Substitutions in an antibody Fv against the RNA-binding domain of Ehrlichia chaffeensis transcription termination factor Rho 1

Target domain: AAIGGGVVEILSDGFGFLRSPEANYAASGDDVYISAGQIKKFNLRTGDIVSGEIRAPSEKERYFTLVKAHSINFTD

Starting Fv: VH: QVQLVQSGAEVKKPGSSVKVSCKASGGTFSDVIIHWVRQAPGQGLEWIGRIIPEDGTINYNQKFKGRATITADKSTSTAYMELSSLRSEDTAVYYCARSTQERLGVYDYWGQGTLVTVSS VL: QIQLTQSPSSLSASVGDRVTITCSASSSVIAAYWYQQKPGKAPKAWIYYTNMLLSGVPSRFSGSGSGTDYTLTISSLQPEDFATYYCQQNLKLPPTFGGGTKVEIK

The two are predicted to dock like this:
């Protein structure tokens, strides 16, 4: 399984992205999408550091998606 | 396809209330967010608030605290925005718009707008 | 709340000109969103998440930026591009819009 990580940024609609230090936390094609459902499930907040399993974009998507969180702020 | 149809233009007196409807068709109502945005004549766009019909979450722009009420009826796929204690500066075109997670929160469909004129 | 300042507020240019519209945020945002509005019509989504064009938007349009500074560029202005363009942030509530840039064709 592919592993990804970064810093959570939550948009006002309730979904978010994992942002990376390499992109200076700017929008990029490497951003990992996090659904609003997962944000609620794991009580994620902007600034949280997350790592976990990611999946490649499906045919209608333009970004990787977080599938499972393995750690949040270096703990689970 | 997805379409948002709003109720017709209204002329109101200061101190009264107006309720604008926004009926969604051609898509699902359960996985969207409905936003209300107004535009005074010759002016820019101002966000009033939103509702997430699936779970009932509502957020208002603080500017409209106590005057705006946003609701939705999932059975008719219709959202409503009511603005009370109307003043002349509330004269504007009122839009509903939708956003989805799949489009990363852009307001990809807008109603045709409802002109509300507040005059004595 | 996050204020968005668009520049210029209006411009007039010839068909074929390169046009750049800027949007400056009072604090850092993740991305900018852009809407096109023609007189008497509702706004239309044009560019989302800084640089993704909505379906049907001509490839002469592009978006870029990061942090507080974002741009919309028209590489070769066409007569049908007459409109007002608004930027938007939706990182923090309330979502806010720029004041708009009116583009006129000479």
């Amino acid at each position: 399984a592919a592993i990804g990580g970064g810093v959570v940024e939550i948009l006002s609609d309730g979904f978010g992205f994992l942002r990376s230090p390499e992109a200076n936390y700017a929008a990029s094609g490497d951003d990992v999408y996090i659904s609003a459902g997962q944000i609620k499930k794991f009580n994620l907040r902007t600034g949280d550091i997350v790592s976990g399993e990611i999946r490649a974009p499906s045919e209608k998507e333009r970004y990787f998606t977080l599938v499972k969180a393995h750690s949040i702020n270096f703990t689970d | 396809q997805v379409q948002l149809v709003q109720s017709g233009a209204e002329v109101k007196k200061p101190g009264s209330s107006v309720k604008v409807s926004c009926k969604a068709s051609g898509g699902t109502f359960s996985d969207v967010i409905i936003h209300w945005v107004r535009q005074a004549p010759g002016q820019g766009l101002e966000w009033i608030g939103r509702i997430i019909p699936e779970d009932g979450t509502i957020n208002y722009n603080q500017k409209f605290k106590g005057r705006a009420t946003i609701t939705a009826d999932k059975s008719t796929s219709t959202a409503y925005m009511e603005l009370s204690s109307l003043r002349s500066e509330d004269t504007a075109v009122y839009y509903c718009a939708r956003s989805t997670q799949e489009r990363l929160g852009v307001y990809d469909y807008w109603g045709q707008g409802t002109l509300v004129t507040v005059s004595s | 709340q996050i204020q968005l300042t668009q520049s210029p507020s209006s411009l007039s240019a010839s068909v074929g000109d390169r046009v750049t519209i800027t949007c400056s945020a009072s604090s850092s945002v993740i991305a900018a969103y852009w809407y096109q509005q023609k007189p008497g019509k509702a706004p239309k989504a044009w560019i989302y998440y800084t640089n993704m064009l909505l379906s049907g938007v001509p490839s002469r349009f592009s978006g870029s930026g990061s942090g507080t500074d974002y741009t919309l560029t028209i590489s070769s202005l066409q007569p049908e591009d007459f409109a007002t363009y608004y930027c938007q942030q939706n990182l923090k509530l309330p979502p806010t819009f720029g004041g708009g840039t009116k583009v006129e064709i000479k």

The site centres on target strands carrying Phe15, Phe17 and Tyr33, along with Glu9, Leu11 and Arg19, and on a loop presenting Ser12 and Asp13. Heavy-chain CDR3 covers the aromatics, light-chain CDR1 meets the Glu9 patch, and both chains hold the loop.

All structures and outcomes here are computed predictions, not measurements. Numbering is sequential along each chain. Each design is built on and compared with the best so far, the incumbent.

Design 1 combines heavy-chain Q101L with light-chain I30R and Y33I. The glutamine rests on target Phe15 and hydrogen-bonds to target Tyr33 and the Ala36 backbone. The old isoleucine covers target Glu9, Leu11 and Arg19, and the light-chain tyrosine grazes Leu11. With these substitutions, the target is predicted to find the Fv a far looser partner. No reliable pose emerges, possibly because leucine cannot make the glutamine's hydrogen bonds.

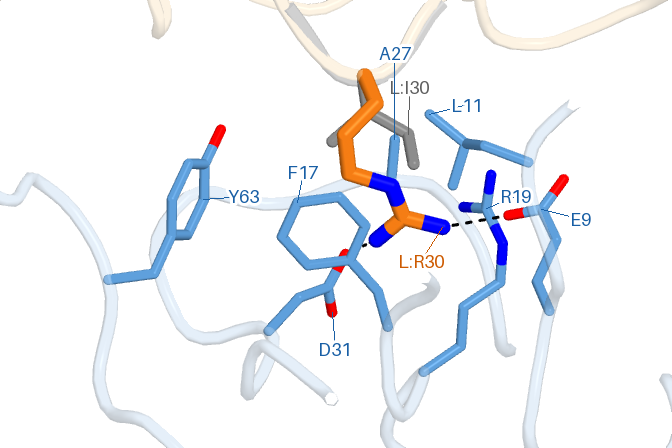
Light-chain I30R with target Glu9, Leu11 and Arg19, showing the old side chain gray, the new one orange and target residues blue. The close-ups each come from a single predicted structure, whose polar contacts are dashed; some don't hold up in repeat predictions, and the text doesn't count them.

Design 2 makes heavy-chain H35Y, at the edge of target Asp13, light-chain I30Y, on the Glu9 patch, and light-chain L93H, against target Ser12. Relative to the incumbent, predicted binding deteriorates sharply. The placement is too uncertain to explain why, though the new rings may crowd the site.

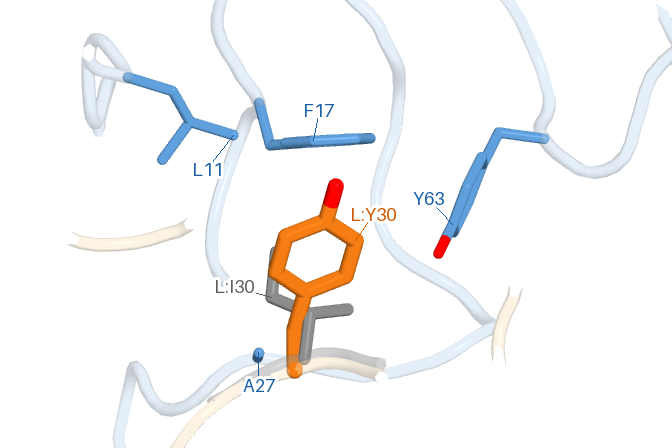
Light-chain I30Y with target Leu11, Phe17, Ala27 and Tyr63.

Design 3 joins heavy-chain E54K, which has no steady contact, to heavy-chain Q101E, beside target Phe15 and Tyr33, and light-chain I30R on the Glu9 patch. Modelled engagement intensifies, making this the incumbent. Light-chain Arg30 forms a salt bridge with target Glu9, despite lying near positively charged Arg19. Heavy-chain Glu101 keeps the glutamine's hydrogen bonds and adds packing against target Ala36. Together these plausibly outweigh contacts lost by heavy-chain Leu104 and light-chain Tyr49.

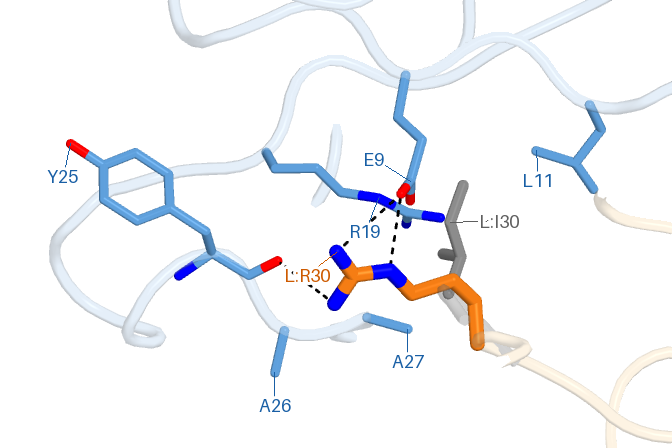
Light-chain I30R with target Glu9, Arg19 and Ala27.

Design 4 makes light-chain R30K, M52H and P95R, replacing residues that respectively pair with target Glu9, lean on Arg62 and brush Ser12. It is expected to bind far worse than the incumbent. Without a dependable pose, no single substitution can be blamed.

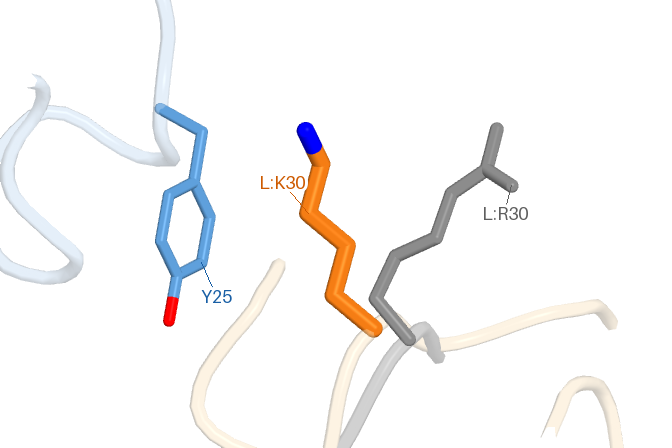
Light-chain R30K with target Tyr25.

Design 5 combines heavy-chain I33N with light-chain M52N and N90I. The old residues respectively lie against target Asp13, lean on Arg62 and make backbone hydrogen bonds with Ser12. The target is predicted to find this a tighter partner, and all three carry forward. Heavy-chain Asn33 hydrogen-bonds to target Asp13, and light-chain Asn52 takes over the bond to target Arg62 from light-chain Asn51. Light-chain Ile90 preserves the backbone bonds while covering target Leu11, a nonpolar match that may help. Light-chain Tyr49 also gains a hydrogen bond to target Arg19.

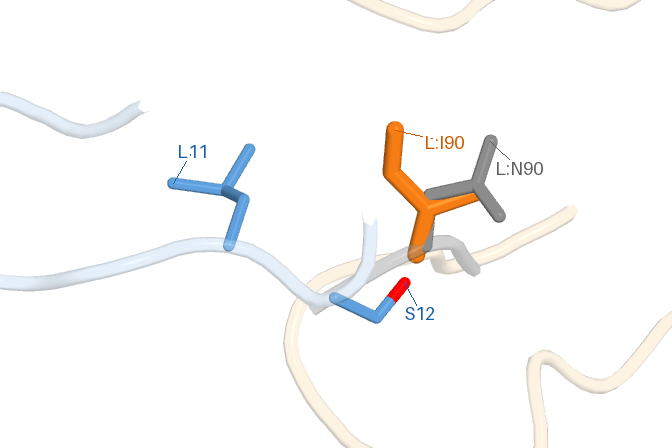
Light-chain N90I with target Leu11 and Ser12.

Design 6 makes heavy-chain I52K, which skims target Asp13, heavy-chain P53I, without steady contact, and light-chain P95R, near target Ser12. Computed binding deteriorates greatly against the incumbent. No trustworthy pose results, and one possibility is that losing a proline disturbs a binding loop.

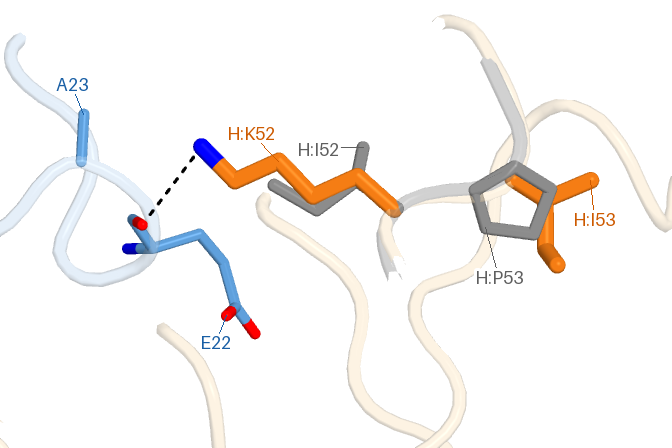
Heavy-chain I52K and P53I with target Glu22 and Ala23.

Design 7 makes heavy-chain N33I, P53I and T57I. Only the asparagine has a steady partner, target Asp13. Predicted engagement wanes. Isoleucine trades that hydrogen bond for packing, and light-chain Tyr49 loses its bond to target Arg19. Extra packing by heavy-chain Leu104 and light-chain Arg30 apparently does not compensate.

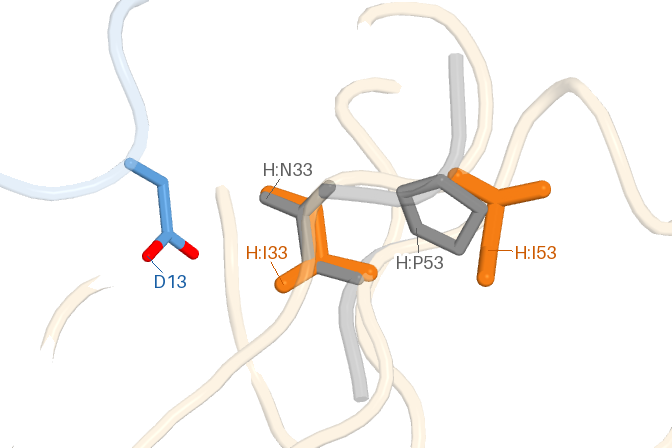
Heavy-chain N33I and P53I with target Asp13.

Design 8 combines heavy-chain D55W and E101I with light-chain L91H. The aspartate pairs with target Lys40, the glutamate bonds to target Tyr33 and Ala36, and the leucine contacts target Glu9, Leu11 and Ser12. This is expected to bind much worse than the incumbent. Its position is unresolved, but neither hydrophobic replacement could reproduce the acids' polar contacts.

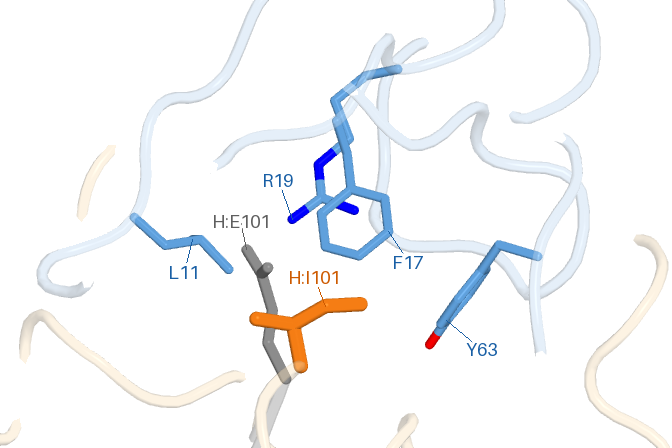
Heavy-chain E101I with target Leu11, Phe17, Arg19 and Tyr63.

Design 9 combines heavy-chain N33I with light-chain R30K and P95R, replacing a hydrogen bond to target Asp13, a salt bridge to Glu9 and a glancing contact with Ser12. The target is predicted to find it a tighter partner, and it becomes the incumbent. Light-chain Arg95 forms a salt bridge with target Asp13, against which heavy-chain Ile33 packs. Light-chain Lys30 keeps the bridge to target Glu9 and adds a backbone hydrogen bond with Arg19, while light-chain Tyr49 regains its bond to target Asp31. Better charge pairing is a likely reason, but context matters, since both light-chain substitutions were also in design 4.

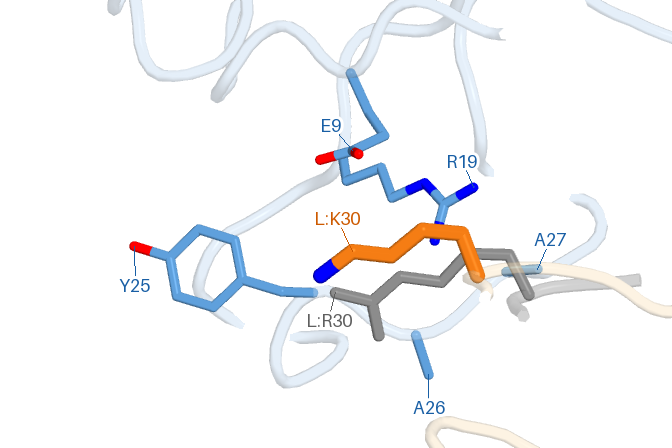
Light-chain R30K with target Glu9, Arg19 and Ala27.

Design 10 makes heavy-chain L104M, on the target's aromatic patch, with light-chain I90Y and R95T, at target Leu11 and Asp13 respectively. Relative to the incumbent, modelled binding deteriorates steeply. There is no credible pose, though threonine's inability to form the salt bridge may contribute.

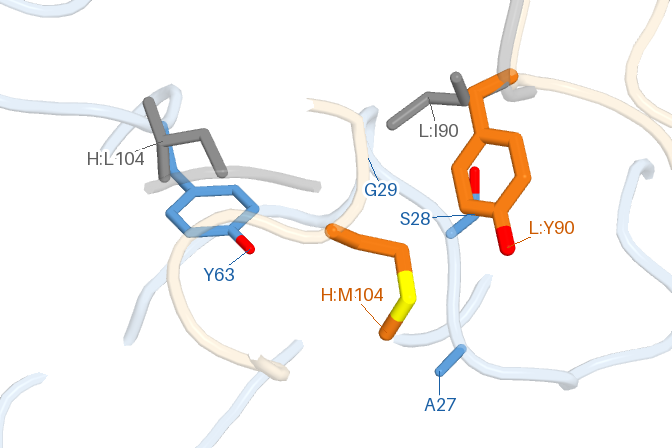
Heavy-chain L104M and light-chain I90Y with target Ala27, Ser28, Gly29 and Tyr63.

Design 11 combines heavy-chain I33N, against target Asp13, heavy-chain P53I, without steady contact, and light-chain K30R, at target Glu9 and Arg19. Predicted engagement wanes markedly. The asparagine now hardly reaches Asp13. The arginine bridges target Glu9 and Asp31 but sits near Arg19's like charge, and light-chain Tyr49 loses its hydrogen bonds to target Arg19 and Asp31. The extra salt bridge seems not to repay the disrupted network.

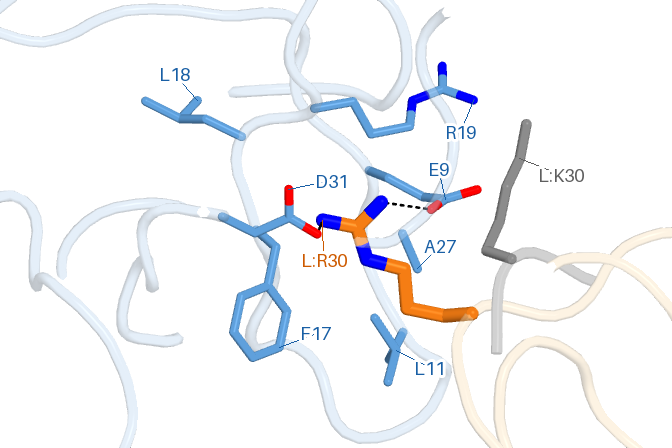
Light-chain K30R with target Glu9, Arg19 and Asp31.

Design 12 makes heavy-chain I33Y, against target Asp13, heavy-chain D55S, now only grazing target Lys40, and light-chain K30R, at target Glu9 and Arg19. It is expected to bind far worse than the incumbent. No reliable contacts are available to explain this.

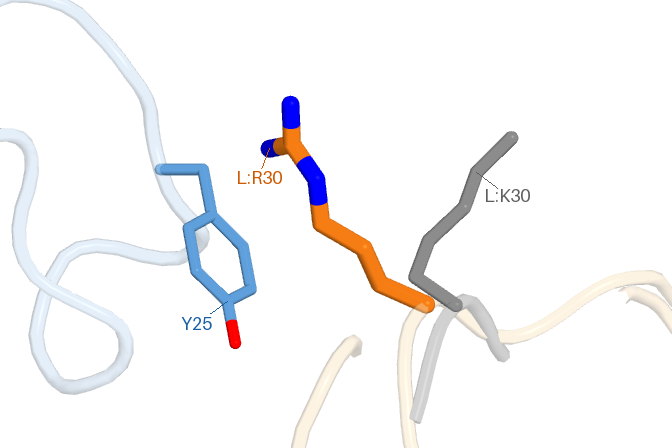
Light-chain K30R with target Tyr25.

Design 13 combines heavy-chain E101F, at target Tyr33 and Ala36, with light-chain I90N and R95I, at target Leu11 and Asp13. The target is predicted to find this a much looser partner. The pose is uncertain, but removing polar anchors from both chains is a plausible cause.

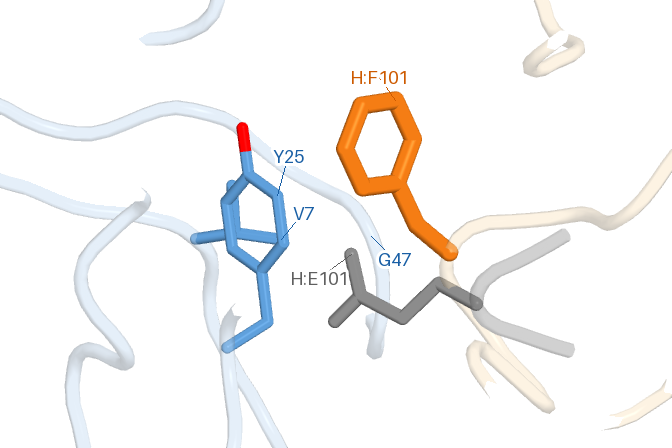
Heavy-chain E101F with target Val7, Tyr25 and Gly47.

Design 14 makes light-chain Y49K, T50V and R95Y. The old tyrosine lies against target Phe17, Ala27 and Tyr63 and bonds to Arg19 and Asp31. The threonine skims target Ala27, and the arginine pairs with Asp13. Computed binding deteriorates severely against the incumbent. No settled pose appears, perhaps because both an aromatic anchor and a salt bridge are gone.

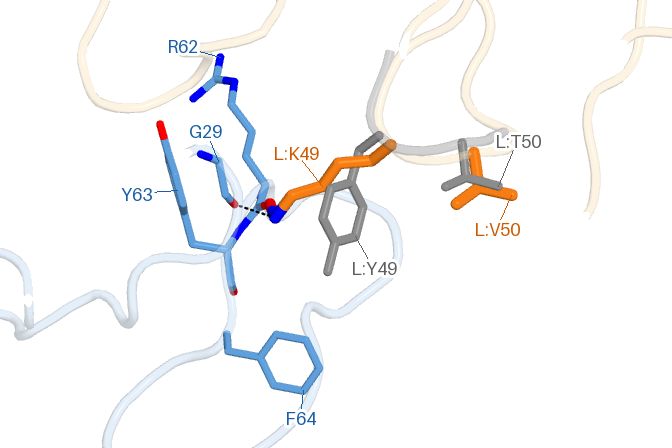
Light-chain Y49K and T50V with target Gly29, Arg62 and Tyr63.

Design 15 combines heavy-chain R50T with light-chain K30H and N51F. The arginine holds target Ser12 and Asp13, the lysine pairs with target Glu9, and the asparagine brushes target Tyr63. Modelled engagement wanes greatly. Threonine makes no steady contact, histidine bonds to target Arg19 but forms no salt bridge, and phenylalanine covers target Ala27 through Gly29. Heavy-chain Ser99 and light-chain Leu91 also lose their bonds to the target's Ser12–Asp13 loop, suggesting that the hold there unravels.

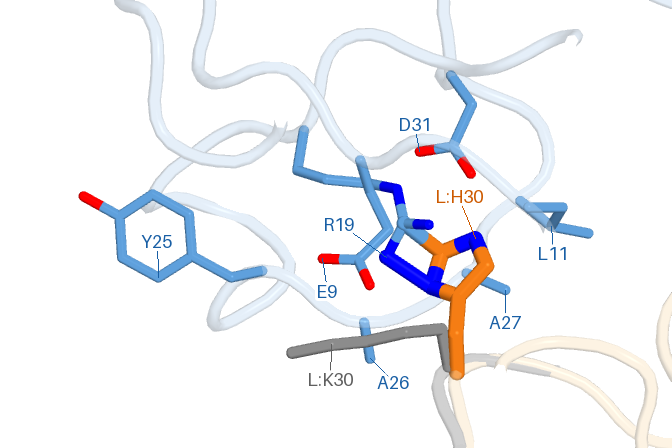
Light-chain K30H with target Glu9, Arg19 and Ala27.

The best overall is design 9, carrying heavy-chain E54K and Q101E and light-chain I30K, M52N, N90I and P95R. It is predicted to bind far better than the start, with moderate confidence in its interface.

Its sequence: VH: QVQLVQSGAEVKKPGSSVKVSCKASGGTFSDVIIHWVRQAPGQGLEWIGRIIPKDGTINYNQKFKGRATITADKSTSTAYMELSSLRSEDTAVYYCARSTEERLGVYDYWGQGTLVTVSS VL: QIQLTQSPSSLSASVGDRVTITCSASSSVKAAYWYQQKPGKAPKAWIYYTNNLLSGVPSRFSGSGSGTDYTLTISSLQPEDFATYYCQQILKLPRTFGGGTKVEIK

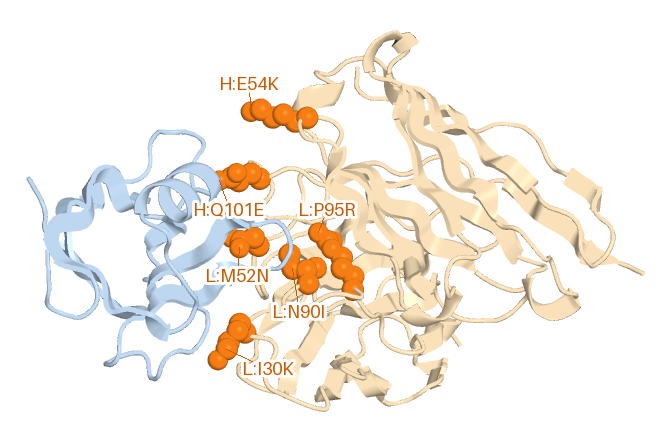
The final complex, with the target pale blue, the Fv pale orange and side chains differing from the start as orange spheres.

Since substitutions always come in groups, individual preferences are inferences. The predictions favor surrounding target Asp13 with positive charges and hydrogen-bond donors: heavy-chain Arg50 and Ser99 and light-chain Arg95. Target Ser12 is held by the backbone of light-chain residues 90 and 91, with nonpolar Ile90 also covering target Leu11. Target Glu9 suits a cation at light-chain position 30, apparently lysine in the final setting. The aromatic face suits heavy-chain Leu104 and light-chain Tyr49, bordered by hydrogen-bonding heavy-chain Glu101 and light-chain Asn52.

The predictions disfavor combinations that make heavy-chain position 101 hydrophobic, put isoleucine in place of heavy-chain Pro53, place a ring at light-chain position 30, or remove light-chain Tyr49 or either arginine paired with target Asp13.